Mutations in a nanobody designed against Vairimorpha ubiquitin-related modifier 1

The starting design was a 114-residue nanobody (VHH) modelled against ubiquitin-related modifier 1 from Vairimorpha, with CDR3 and part of the framework lying over the target's strands and CDR2 beside an acidic patch. All structures were computed, and every statement about binding is a prediction from a modelled interface score rather than a measurement. Residues are numbered sequentially along each chain, not by an antibody scheme.

Target sequence: MIVKFSGSSDTTLNNKSYTMHNLKSVRDVFIQIHKDITVEFTNADGSIKDGVLCLLDDSDWELTNCYESDIKNVHTITLINTIHGG

Starting nanobody: DVQLQESGGGLVQAGGSLRLSCAASGSTSNIILMGWWRQAPGKEREFVARIYRGGGTALADSVKGRFTISIDSAENTLALQMNRLKPEDTAVYYCFAFSEDAYWGQGTQVTVSS

This is the structural model for those sequences.
């Protein structure tokens, strides 16, 4: 599974792909992002920060019920910060 | 690369209406969502409305029933119809598009007087 970021105030995050393995849920992915990559998009408990959009392959995660989304066949998760940036 | 240009902002009395437009140009074929965010002085930018390539829409609770988002694919133009405007709707309104990256317009000022 690949994680991507857009709209970050840290421009080193934009256009980079981060590989993650053996994660079972969206919440676990968001915990791992906060722990290992950046605190900008998710909280330590794996909740998404206000103003962040989440795409599962190119679809809004809301279409599959947000945190309840099945990510078994998801190849890319994209987090987009819409509060910070230009 | 996507360029966004807003128009239609201005001064209006409470209860009035405005229609914002956003023209998209450049590499527009891969846009998967467009939308409107707004920022009042001293506040963080906040979501107003978004529309997805498949036609699905979402609006902020504070504007549901008053604002309508639409897109004219023939003209590559995003629109926000704003009815029953209130002073708390006063903000700079930004057009937003996402394809492979996030793109923002320069913003258009909307001022609602009491």

In CDR3, F96 packed on target I80 and F98 on target L55, T78 and I80, while D101 and the backbone of A102 hydrogen-bonded to target S6. In the framework, W37 packed on target L53 and T82 and hydrogen-bonded to T82, W104 lay against T82, and E44 against target I83. CDR1 residue I32 rested on target D58. From CDR2, R50 formed salt bridges with target D60 and E62, and Y52 packed on and hydrogen-bonded to D60. Each variant was compared with its parent, the best design at that point. All mutations were in the nanobody.

A58P, in CDR2, was predicted to bind more tightly than the starting design. Alanine had made no steady target contact, and proline only grazed target D60; elsewhere, nanobody D101 gained a hydrogen bond to target N15. Proline restricts the backbone and may have steadied this segment, although the contacts do not establish a cause. This variant became the parent.

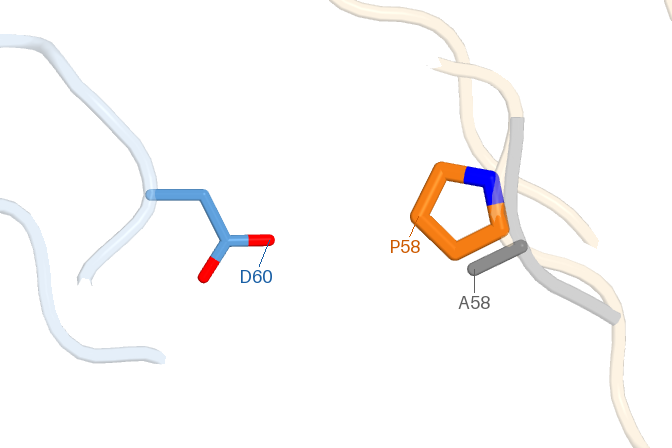
A58P near target D60, with the old side chain in gray, the new one in orange and target residues in blue. The close-ups each come from a single predicted structure, whose polar contacts are dashed; a bond that most other predictions lack is treated as absent in the text.

F98Y, in CDR3, left the score about unchanged. Phenylalanine had packed on target S6, L55, T78 and I80, whereas tyrosine retained only L55 and I80, and the D101 bond to target N15 was lost. The ring still covered the nonpolar side chains, which may explain why the hydroxyl was tolerated. F98 was retained.

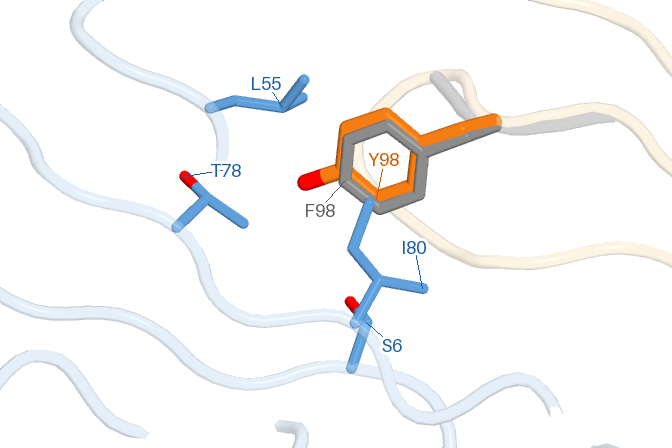
F98Y with target S6, L55, T78 and I80.

F96Y, also in CDR3, was strongly disfavored by the calculation. In the parent, F96 only lightly touched target I80 and T82, yet the tyrosine variant could not be placed on the target with confidence. One possibility is that the hydroxyl had neither room nor a hydrogen-bond partner here. The parent was kept.

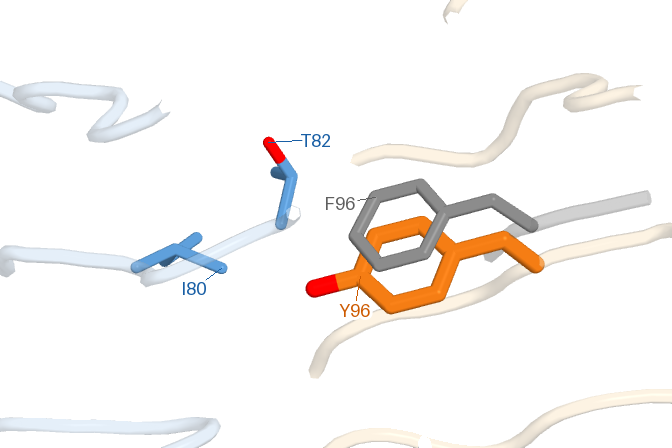
F96Y with target I80 and T82.

L33H, in CDR1, was far inferior by the score. Leucine had sat at the edge of contact with target L53 and L55, and with histidine no reliable binding pose emerged. A polar ring is plausibly a poor match for these strand leucines, and the mutation was dropped.

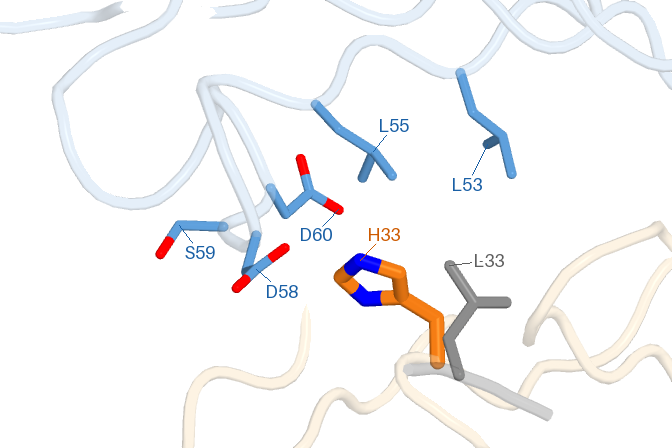
L33H with target L53, L55, D58, S59 and D60.

L33E was predicted to bind much more weakly and was also dropped. The light contact with target L53 and L55 again gave way to an uncertain pose. Glutamate would bring a negative charge against nonpolar side chains and near the acidic patch. Together with the histidine result, this suggested that position 33 needed a nonpolar residue.

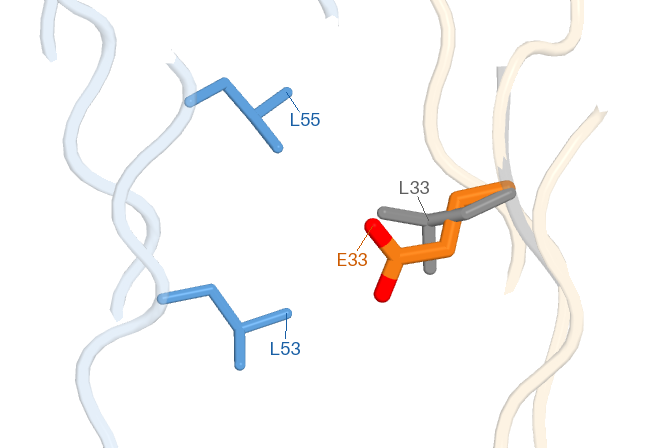
L33E, laid onto the parent's pose, with target L53 and L55.

I32L and R50K, made together in CDR1 and CDR2, scored about level with the parent. Leucine packed on target D58 as isoleucine had. Lysine preserved the salt bridges to target D60 and E62 but lost arginine's packing on target L53. Elsewhere, nanobody R45 gained a hydrogen bond to the backbone of target G85, Y52 reached target L63, and F96 reached L53. Gains and losses may have offset each other, and neither mutation was carried forward.

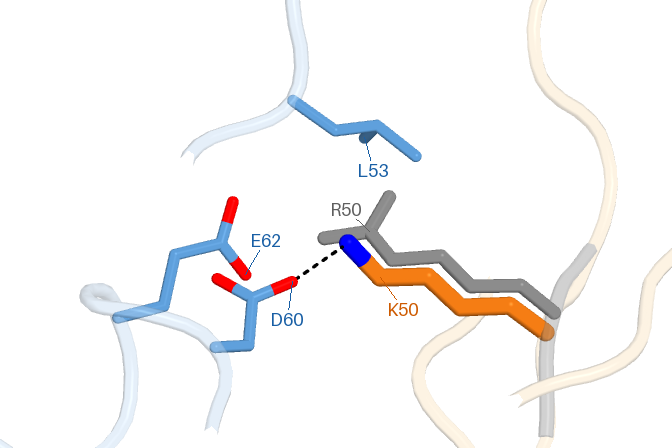
R50K with target L53, D60 and E62.

Y52T, in CDR2, made no appreciable difference to predicted binding. Threonine still packed on target D60 but lacked tyrosine's hydrogen bond to it. Nanobody I32 gained packing on target L55, and the A102 backbone bond to target S6 disappeared. Neither the ring nor its hydrogen bond seemed essential in this setting, but without a gain, Y52 stayed.

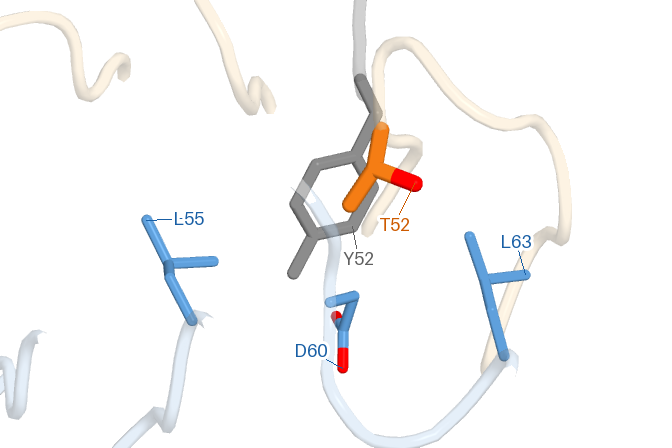
Y52T with target L55, D60 and L63.

The pairing of L33F in CDR1 with G54S in CDR2 was favored by the calculation. Where leucine had only brushed target L53 and L55, phenylalanine packed on both and extended to target I80. Position 54 made no steady contact as either glycine or serine. Nanobody W104 gained packing on target G85, while R50 lost its salt bridge to target E62. Fuller coverage of the nonpolar strands was a plausible benefit, but this comparison could not assign the gain to either mutation. Both entered the new parent.

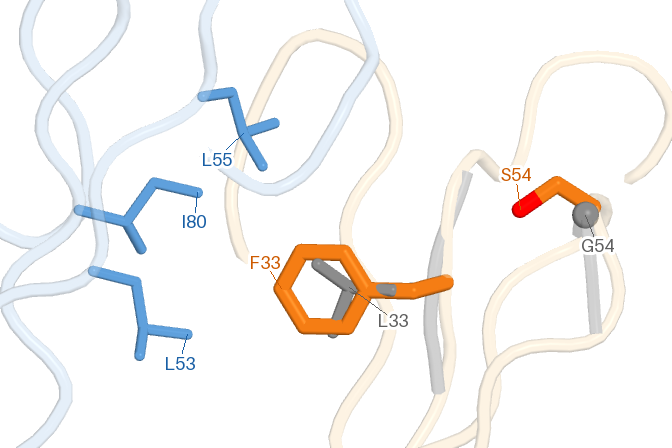
L33F and G54S with target L53, L55 and I80.

With F33W, the nanobody was predicted to bind far more weakly. The phenylalanine had packed on target L53, L55 and I80, but the tryptophan variant gave no dependable pose. The larger indole may have exceeded the available space, and its ring NH may have suited the nonpolar site poorly. F33 remained.

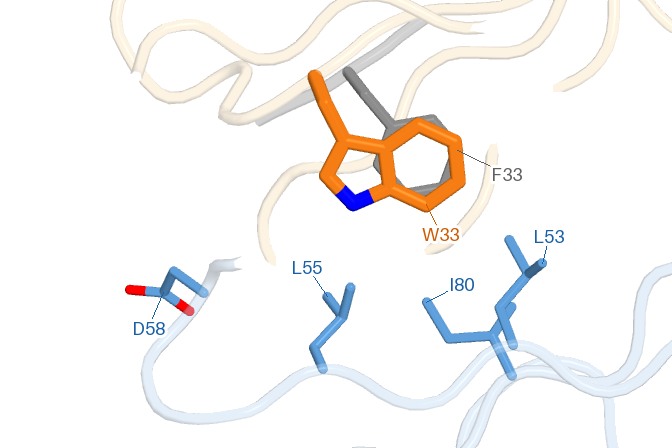
F33W with target L53, L55, D58 and I80.

I32S, in CDR1, was inferior by the score and was not adopted. Serine hardly reached target D58, on which isoleucine had packed, and nanobody F98 lost its packing on target T78, although the R50 salt bridge to target E62 returned. Since leucine had preserved the D58 contact, position 32 appeared to benefit from aliphatic bulk, even beside an acidic residue.

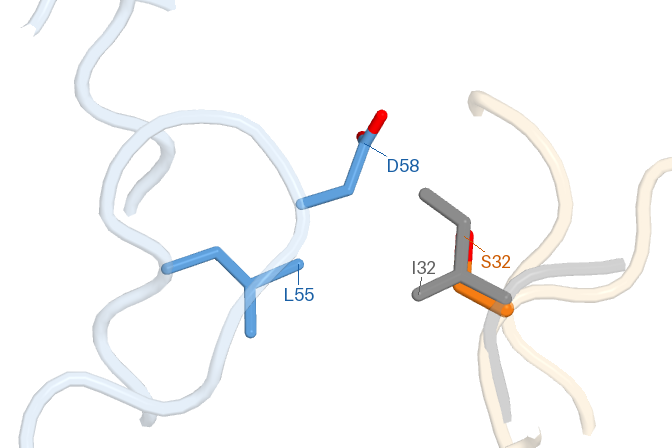
I32S with target L55 and D58.

The calculation disfavored Y52W. Tryptophan packed on target L55 as well as D60 but lost the hydrogen bond to D60, and nanobody F98 no longer packed on target T78. Threonine had given up the same bond without penalty in an earlier parent, so that loss alone was an unconvincing explanation. The bulkier ring may instead have disturbed the neighboring fit. Tyrosine was kept.

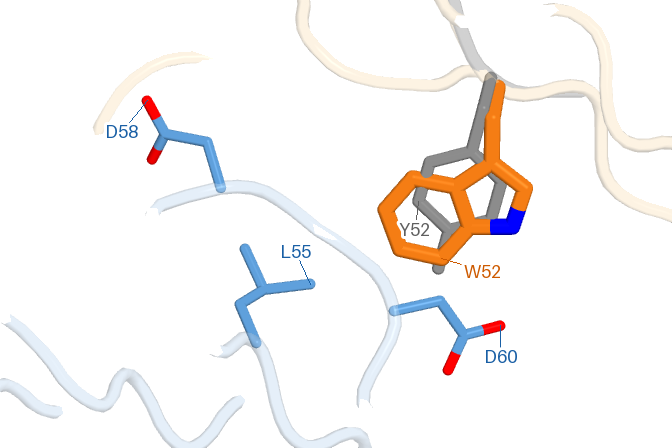
Y52W with target L55, D58 and D60.

G56H, in CDR2, was predicted to bind much more tightly. Glycine had offered no steady contact, whereas histidine hydrogen-bonded to target D60 and packed on both D60 and the helical residue L63. The salt bridge between nanobody R50 and target E62 also returned. A ring with a hydrogen-bond donor appeared well suited to this previously unfilled spot, where a carboxylate lies beside a leucine. The variant became the parent.

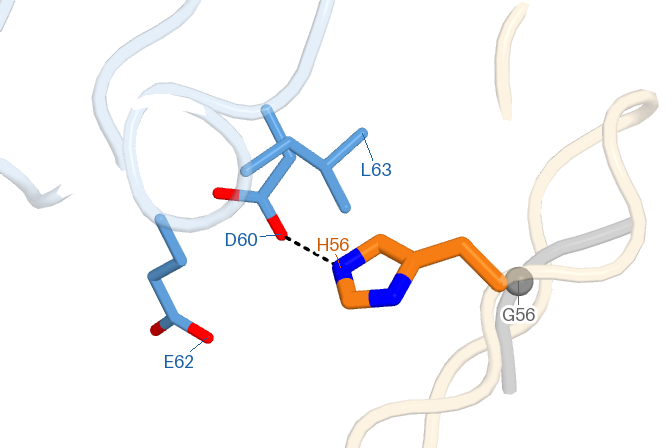
G56H with target D60, E62 and L63.

R50K, now made alone, was inferior by the score. Lysine kept the salt bridge to target D60 but lost the one to E62 and the packing on L53, and nanobody H56 lost its hydrogen bond to D60. In the earlier, neutral variant with I32L, lysine had reached both acids. Arginine's longer side chain and broad guanidinium group probably spanned them more reliably, and R50 was retained.

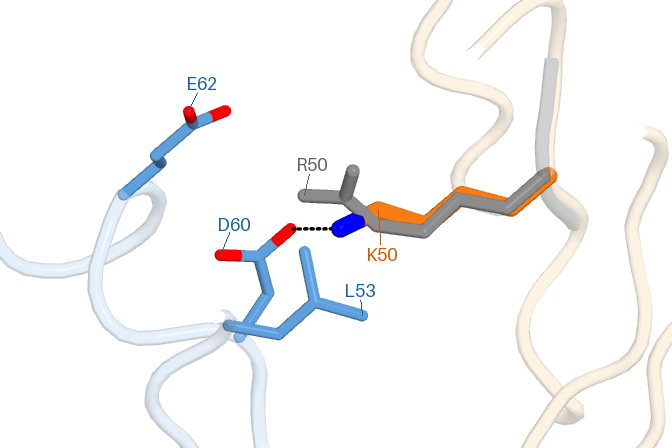
R50K with target L53, D60 and E62.

F33L, which restored the original CDR1 residue, was about equal to the parent by the score. Leucine packed on target L53 but gave up phenylalanine's contacts with L55 and I80. That extra packing therefore counted for little in this background, a further reason not to credit L33F alone for the earlier gain with G54S. The parent kept F33.

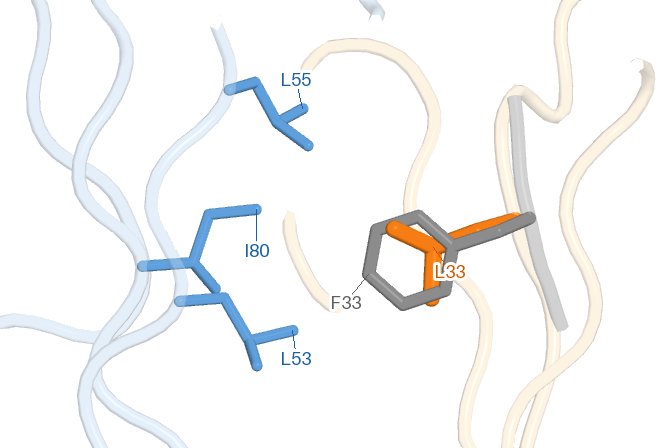
F33L with target L53, L55 and I80.

For R50Q, predicted binding was far weaker. Glutamine formed no salt bridge with target D60 or E62 and made only marginal contact with L53. Nanobody Y52 also lost its hydrogen bond to D60, and a regained bond from D101 to target N15 did not compensate. The penalty exceeded that for lysine, pointing to positive charge as the main requirement at position 50. Arginine stayed.

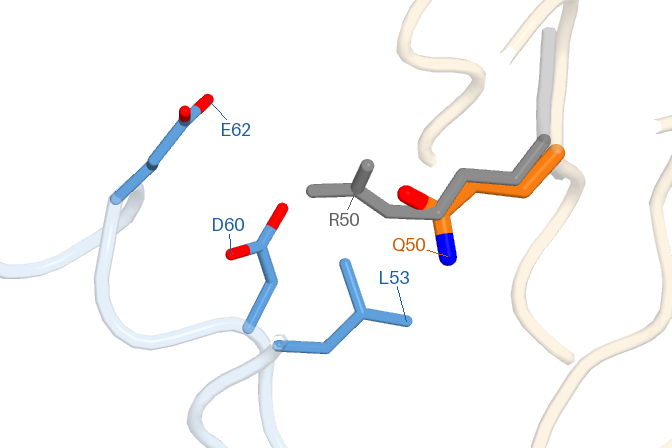
R50Q with target L53, D60 and E62.

H56Y in CDR2 combined with A102S in CDR3 was superior by the score. Tyrosine kept histidine's packing on target D60 and L63 but hydrogen-bonded to E62 instead of D60, consistent with its longer reach. Alanine 102 had been only just in contact with target S6 in the parent, whereas serine hydrogen-bonded to it through both backbone and side chain. Either change could have produced the gain, and both were carried forward.

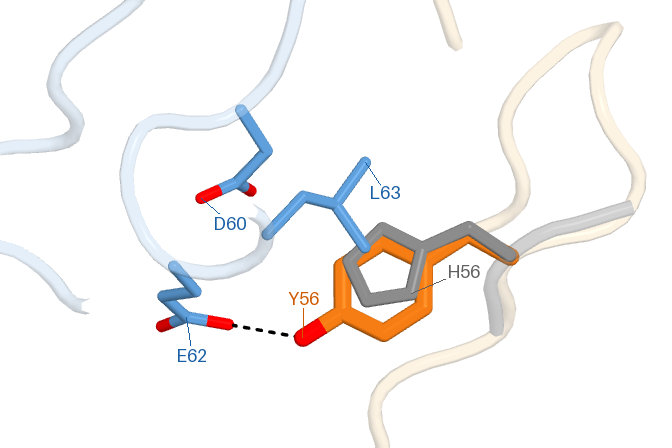
H56Y with target D60, E62 and L63.

R50D was heavily disfavored by the calculation and was discarded. Arginine had packed on target L53 and paired with D60 and E62, but no trustworthy pose was obtained with aspartate. A short, negatively charged side chain facing these carboxylates would be expected to repel them, in keeping with the trend from lysine to glutamine.

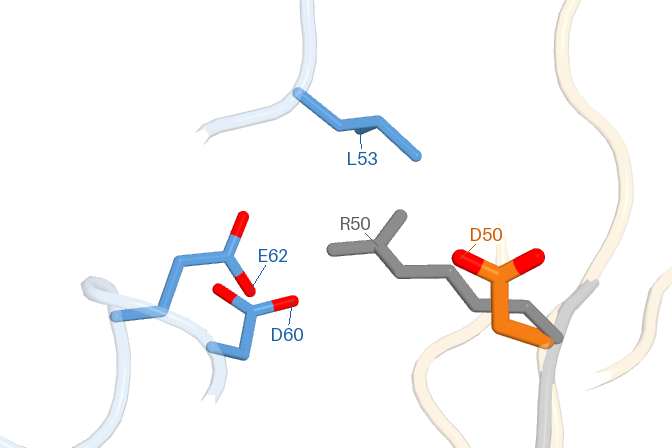
R50D, laid onto the parent's pose, with target L53, D60 and E62.

The best design overall was the H56Y and A102S variant, which differed from the start by L33F, G54S, G56Y, A58P and A102S. It was predicted to bind far more tightly than the starting design, and its interface was modelled with confidence.

Final nanobody: DVQLQESGGGLVQAGGSLRLSCAASGSTSNIIFMGWWRQAPGKEREFVARIYRSGYTPLADSVKGRFTISIDSAENTLALQMNRLKPEDTAVYYCFAFSEDSYWGQGTQVTVSS

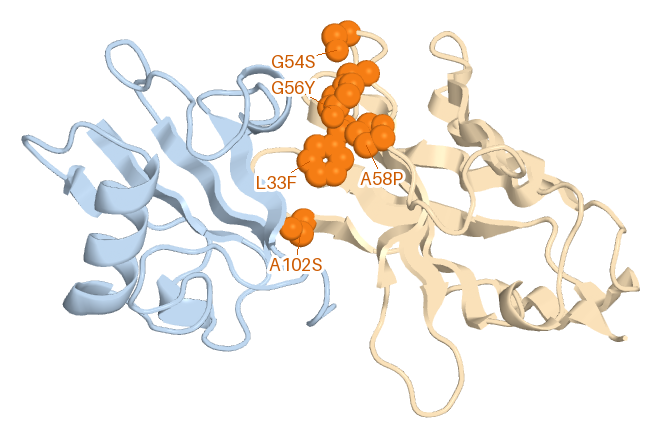
The final complex, with the target in pale blue, the nanobody in pale orange and side chains that differ from the start as orange spheres.

The predictions favored a binder that covered the target's nonpolar strands and complemented the adjacent acidic patch. Over target L53, L55 and I80, they favored phenylalanine or leucine at nanobody position 33, phenylalanine at 96, and phenylalanine or tyrosine at 98. At target D60, E62 and L63, they favored arginine at nanobody position 50 and a hydrogen-bonding ring, histidine or tyrosine, at 56, with tyrosine or threonine tolerated at 52. An aliphatic side chain at 32 suited target D58. Proline at 58 helped, while serines at 54 and 102, the latter bonding to target S6, were favored only as parts of paired changes. Framework residues W37, E44, R45 and W104 completed the interface at target L53, T82, I83 and G85 but were not varied. The calculations argued against histidine, glutamate or tryptophan at 33, tyrosine at 96, tryptophan at 52, serine at 32, and above all at position 50, removing or reversing the positive charge.